# Editing a nanobody against a bacterial transferase

The target, a bacterial transferase: MIKKIIGYIGLRMCNILPTNGSMINLGQQRIRAFFGKLFLSECGKYVNIQKNTSFSHTCKLGDYSGIGAGSNLFGTVIIGKYVMMGRNCTIHTQNHEFSRTDIPMCQQGPRPAKPVIIKDDVWIGDNVTILPGVTIGNGTILGASAVVAKDVPDFAIVGGNPAKILKYRNEKN

The starting nanobody: QLQLVESGGGLVQAGGSMRLSCAASRNINNYLIGWHRQAPGKQRELVAKIYEDYITYADSVKGRFTISRDNTKNTVYLQMNSLKVEDTAVYYCAAYSATSPYDYWGQGTQVTVSS

Residues are numbered sequentially along each chain, not by an antibody scheme. The site combined hydrophobic strand residues, notably I78 and I117, with loops rich in charge, including E42, K60, K81, K119, D120 and D151. The nanobody met it through all three binding loops, with L32 in CDR1, K49, Y51 and Y54 in CDR2, and Y96, S100 and D103 in CDR3.

Binding was never measured, and every structure and outcome here was computed. Each mutant was made from, and compared with, the best design so far, called the incumbent.

## Y51->G

The CDR2 edit Y51->G was predicted to weaken binding greatly. The tyrosine had rested against target I78, P115 and I117, and the mutant could not be placed reliably on the target. Glycine has no side chain, so it probably left this hydrophobic patch uncovered.

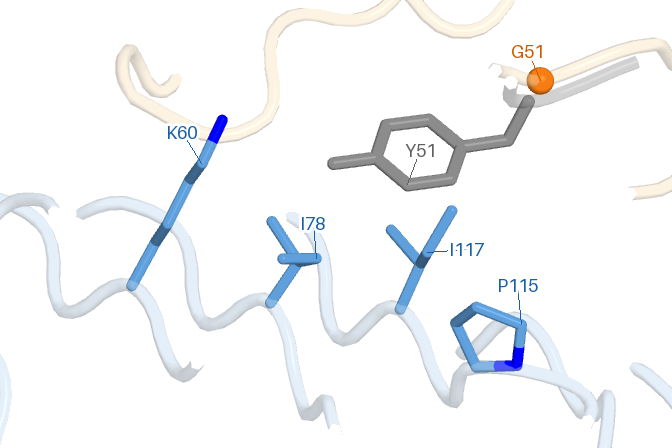
Y51->G laid onto the incumbent's pose near target K60, I78, P115 and I117, with the old side chain gray, the new residue orange and target residues blue. Only one of the repeated predictions is pictured each time, with dashes for its possible hydrogen bonds; the text counts only contacts that most of the models share.

## Y96->Q

In CDR3, Y96->Q was predicted to weaken binding sharply. The tyrosine had packed against target I117, K119 and D120 and hydrogen-bonded to D120. The mutant had no dependable pose. Glutamine can form hydrogen bonds, but presumably could not replace the ring's broad surface.

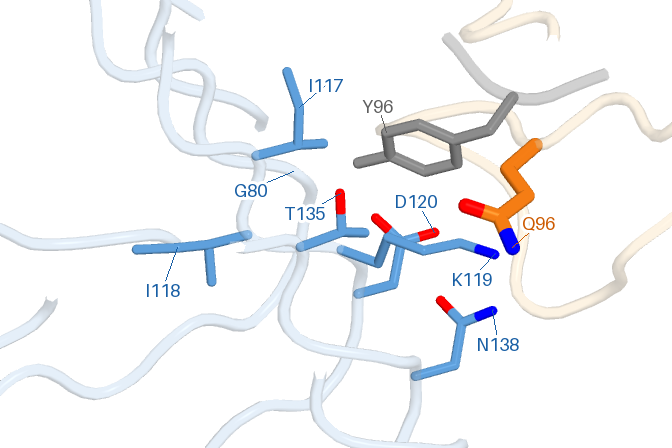
Y96->Q among target G80, I117, I118, K119, D120, T135 and N138.

## K49->H and D103->S

Together, K49->H in CDR2 and D103->S in CDR3 were predicted to weaken binding severely. Binder K49 had formed a salt bridge with target D151 and hydrogen bonds to T135 and the G133 backbone. Binder D103 had paired with target K119 and hydrogen-bonded to N138, though it lay near the like charge of D154.

The mutant's placement was uncertain. Both replacements are shorter and largely uncharged, so lost salt bridges were a plausible cause, but neither edit was tested alone.

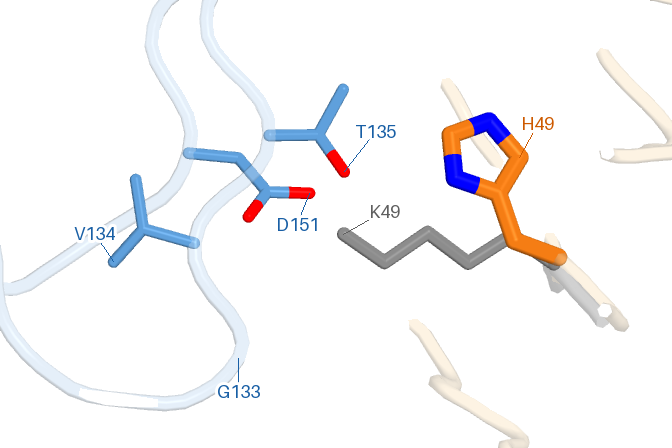
K49->H laid onto the incumbent's pose near target G133, V134, T135 and D151.

## N29->I

The CDR1 edit N29->I left predicted binding about the same. Neither residue touched the target consistently. Elsewhere, binder Y51 gained a hydrogen bond to target K60 and lost its packing against P115, while binder Y54 lost contact with target K114. The starting design remained the incumbent.

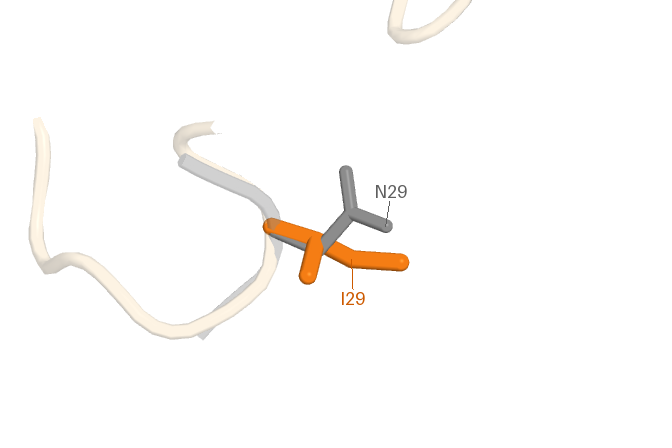
N29->I, with no target residue near enough to draw.

## A98->V

In CDR3, A98->V was predicted to strengthen binding, and this mutant became the incumbent. Alanine had only grazed target G62, I78, I79, G80 and K81. Valine packed against target K60 and G80 and made a backbone hydrogen bond to K81. Its branched side chain probably filled space that alanine could barely reach.

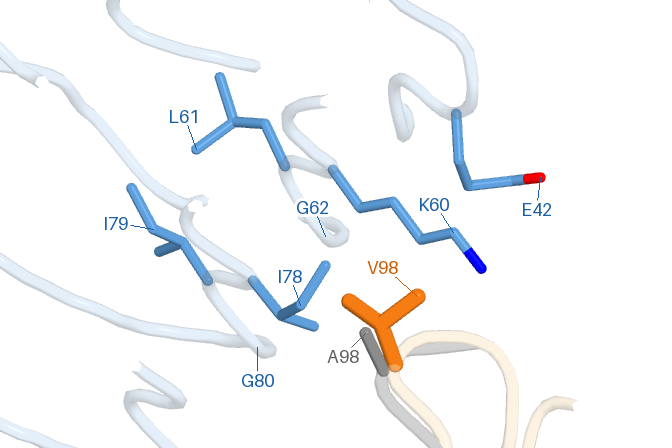
A98->V among target E42, K60, L61, G62, I78, I79 and G80.

## S100->Q

S100->Q, also in CDR3, made little difference to predicted binding and was not kept. Both residues made a backbone hydrogen bond to target K81, an interaction that need not depend on the side chain.

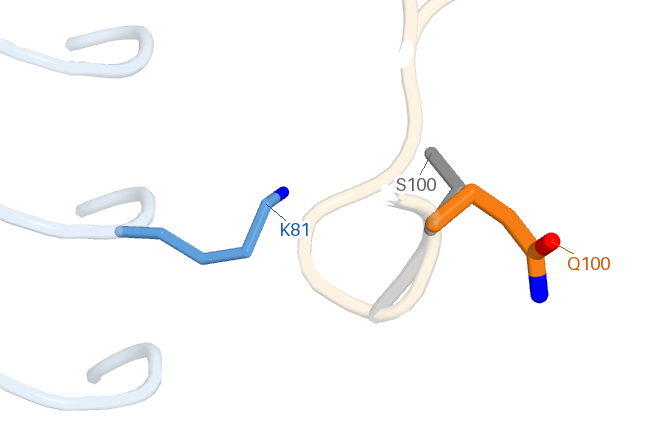
S100->Q beside target K81.

## T56->N

The CDR2 edit T56->N was predicted to strengthen binding and joined A98->V in the incumbent. Neither threonine nor asparagine made a lasting target contact. Nearby, binder Y54 left target A113, packed against G133 and hydrogen-bonded to its backbone. The benefit may have come through loop shape, since direct contacts did not explain it.

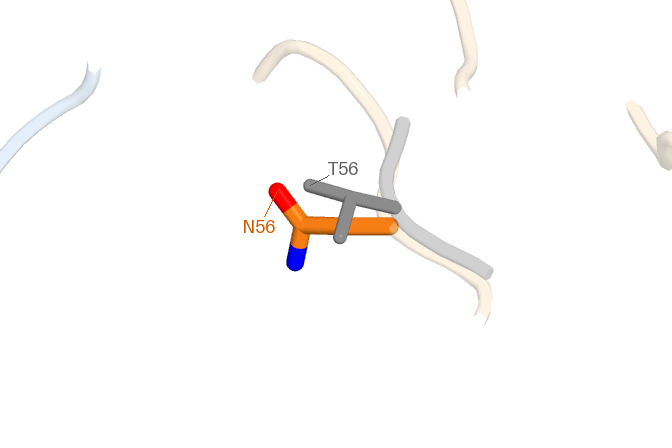
T56->N, with no target residue near enough to draw.

## L32->M and Y96->D

Combining L32->M in CDR1 with Y96->D in CDR3 was predicted to weaken binding greatly. Both original residues had leaned on target I117, and no reliable pose emerged without them. Aspartate removed the ring and may have repelled target D120, although the methionine's share of the loss could not be separated.

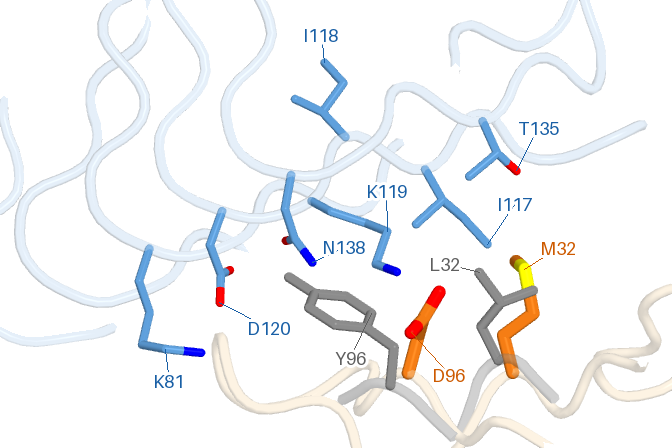
L32->M and Y96->D laid onto the incumbent's pose near target K81, I117, I118, K119, D120, T135 and N138.

## Y51->R

Y51->R in CDR2 was predicted to weaken binding sharply. Tyrosine's packing against target I78, P115 and I117 gave way to an uncertain pose. Arginine is large, but also flexible and charged. Taken with the glycine mutant, this suggested that the patch needed a nonpolar face as well as bulk.

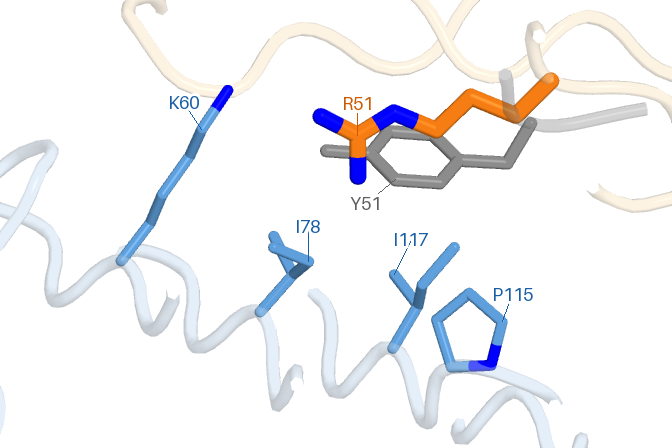
Y51->R laid onto the incumbent's pose near target K60, I78, P115 and I117.

## Y96->F

With Y96->F in CDR3, predicted binding was essentially unchanged, and the incumbent stood. Phenylalanine kept the packing against target I117 and K119 but lost both the packing and the hydrogen bond with D120. The ring therefore seemed to matter more than the hydroxyl, consistent with the glutamine and aspartate mutants.

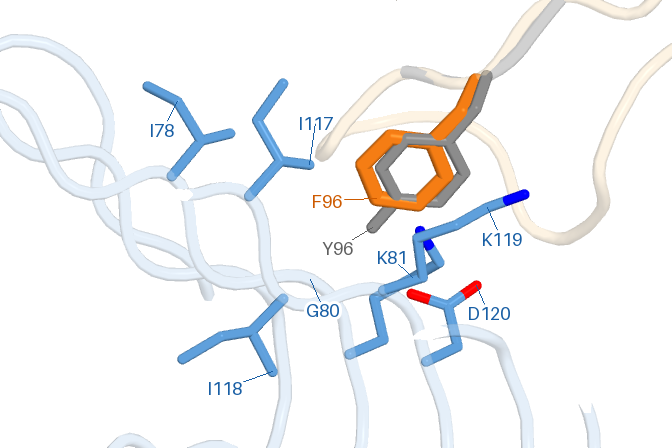
Y96->F among target I78, G80, K81, I117, I118, K119 and D120.

## Y96->W and P101->T

The CDR3 pair Y96->W and P101->T was predicted to strengthen binding, and both edits were carried forward. Tryptophan, like tyrosine, packed against target I117 and K119 and hydrogen-bonded to D120, but it also reached I78, G80 and I118. Threonine hydrogen-bonded to target K81, which proline had only brushed.

The surrounding loop adjusted. Backbone hydrogen bonding to target K81 passed from binder V98 and S100 to T99. Binder V98 gained packing against target E42, and binder Y102 gained a backbone hydrogen bond to target D120. The larger ring, the new hydroxyl and release from proline's rigidity could all have helped, so neither edit could be credited alone.

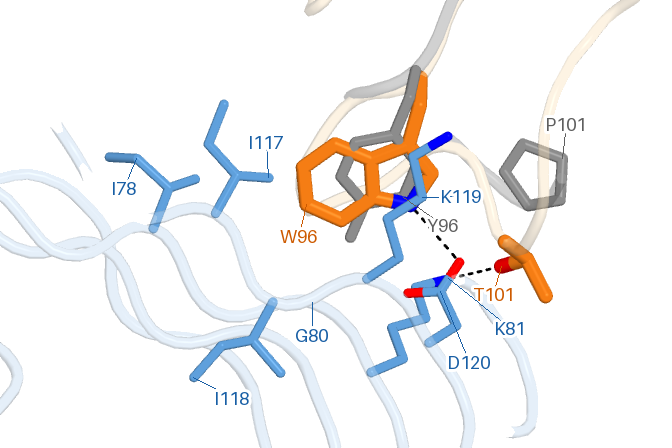
Y96->W and P101->T among target I78, G80, K81, I117, I118, K119 and D120.

## D103->R

D103->R in CDR3 was predicted to weaken binding severely. The salt bridge to target K119 and the hydrogen bond to N138 disappeared, leaving only packing against N138. Neighboring contacts shifted, and binder W96 lost target I118. Reversing the charge probably turned attraction to target K119 into repulsion, outweighing any relief near D154.

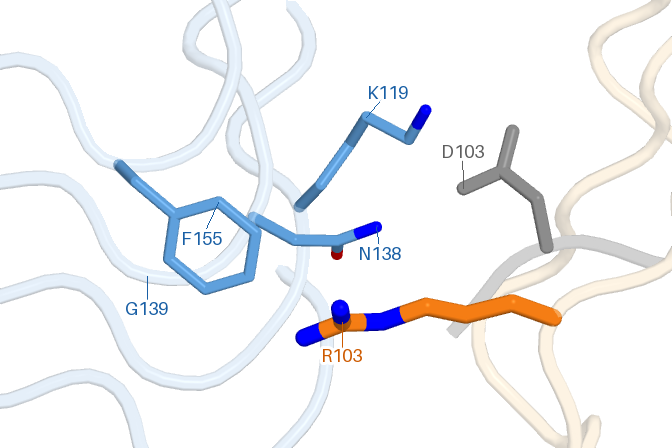
D103->R near target K119, N138, G139 and F155.

## T101->L and Y102->E

In CDR3, T101->L with Y102->E was predicted to weaken binding greatly. Leucine lacked threonine's hydrogen bond and scarcely reached target K81. Binder Y102 had packed against target N138 and made a backbone hydrogen bond to D120, whereas glutamate held no stable contact, perhaps repelled by target D120 and D121. Binder Y54 and W96 also lost packing against target G133 and I118, respectively.

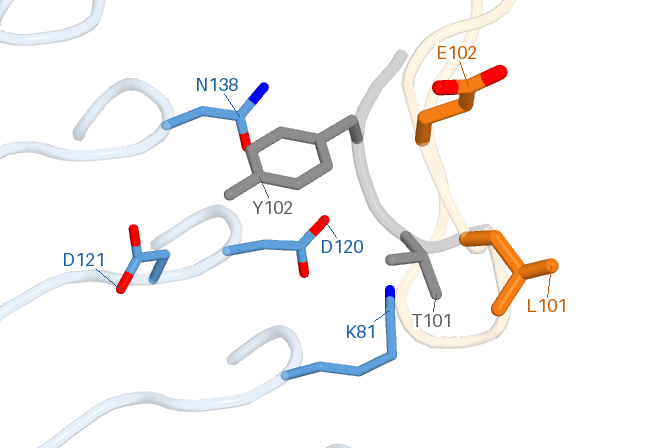
T101->L and Y102->E near target K81, D120, D121 and N138.

## T101->L and Y102->D

Pairing T101->L with Y102->D was predicted to weaken binding by a wide margin. Leucine again only grazed target K81, and aspartate kept none of tyrosine's contacts. Binder Y54 also lost its hold on target K114 and G133. The shorter acid offered no rescue, but because both mutants carried leucine, the acids could not be blamed alone.

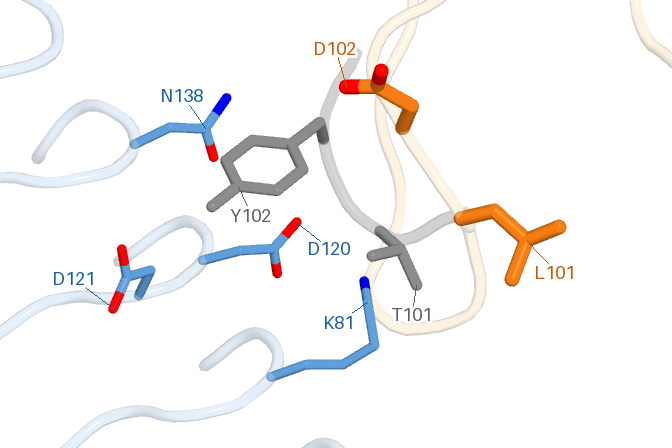
T101->L and Y102->D near target K81, D120, D121 and N138.

## T99->W

The CDR3 edit T99->W left predicted binding much as it was and was not kept. Tryptophan preserved the backbone hydrogen bond to target K81 and packed against E42, while binder V98 lost its own contact there. The added bulk apparently just exchanged one contact for another.

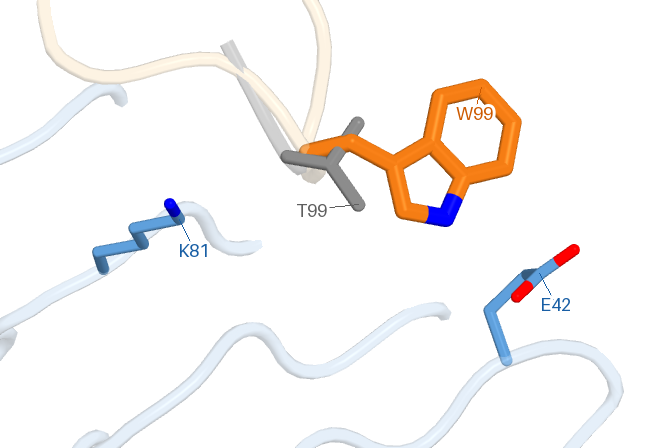
T99->W beside target E42 and K81.

## T56->N, Y96->W, A98->V and P101->T together

The best design carried these four edits. It had a confidently modelled interface and was predicted to bind far more strongly than the starting nanobody.

Its sequence: QLQLVESGGGLVQAGGSMRLSCAASRNINNYLIGWHRQAPGKQRELVAKIYEDYINYADSVKGRFTISRDNTKNTVYLQMNSLKVEDTAVYYCAAWSVTSTYDYWGQGTQVTVSS

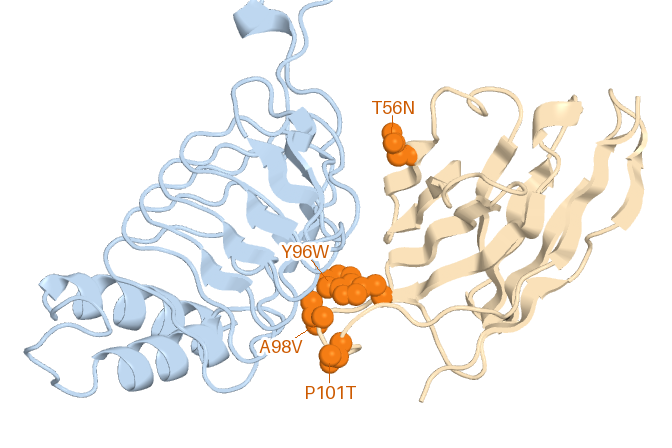
The final complex, with the target pale blue, the binder pale orange and side chains that differ from the start shown as orange spheres.

The predictions favored aromatic side chains over the target's hydrophobic strands: tyrosine at binder position 51 and a ring at 96, where tryptophan, introduced alongside T101, did best. Valine was preferred to alanine at 98, and asparagine at 56 seemed to help indirectly. Binder L32 and Y54 supplied further packing, though neither was tested alone.

Around this center, the predictions favored complementary polar groups, with binder D103 facing target K119, binder K49 facing target D151 and binder T101 facing target K81. Support for K49, T101 and Y102 came only from paired edits. Binder positions 99 and 100 tolerated the larger residues tried, without gain. The changes to avoid were loss of the ring at 51 or 96, positive charge at 103, removal of both salt bridges, and leucine at 101 combined with an acid at 102.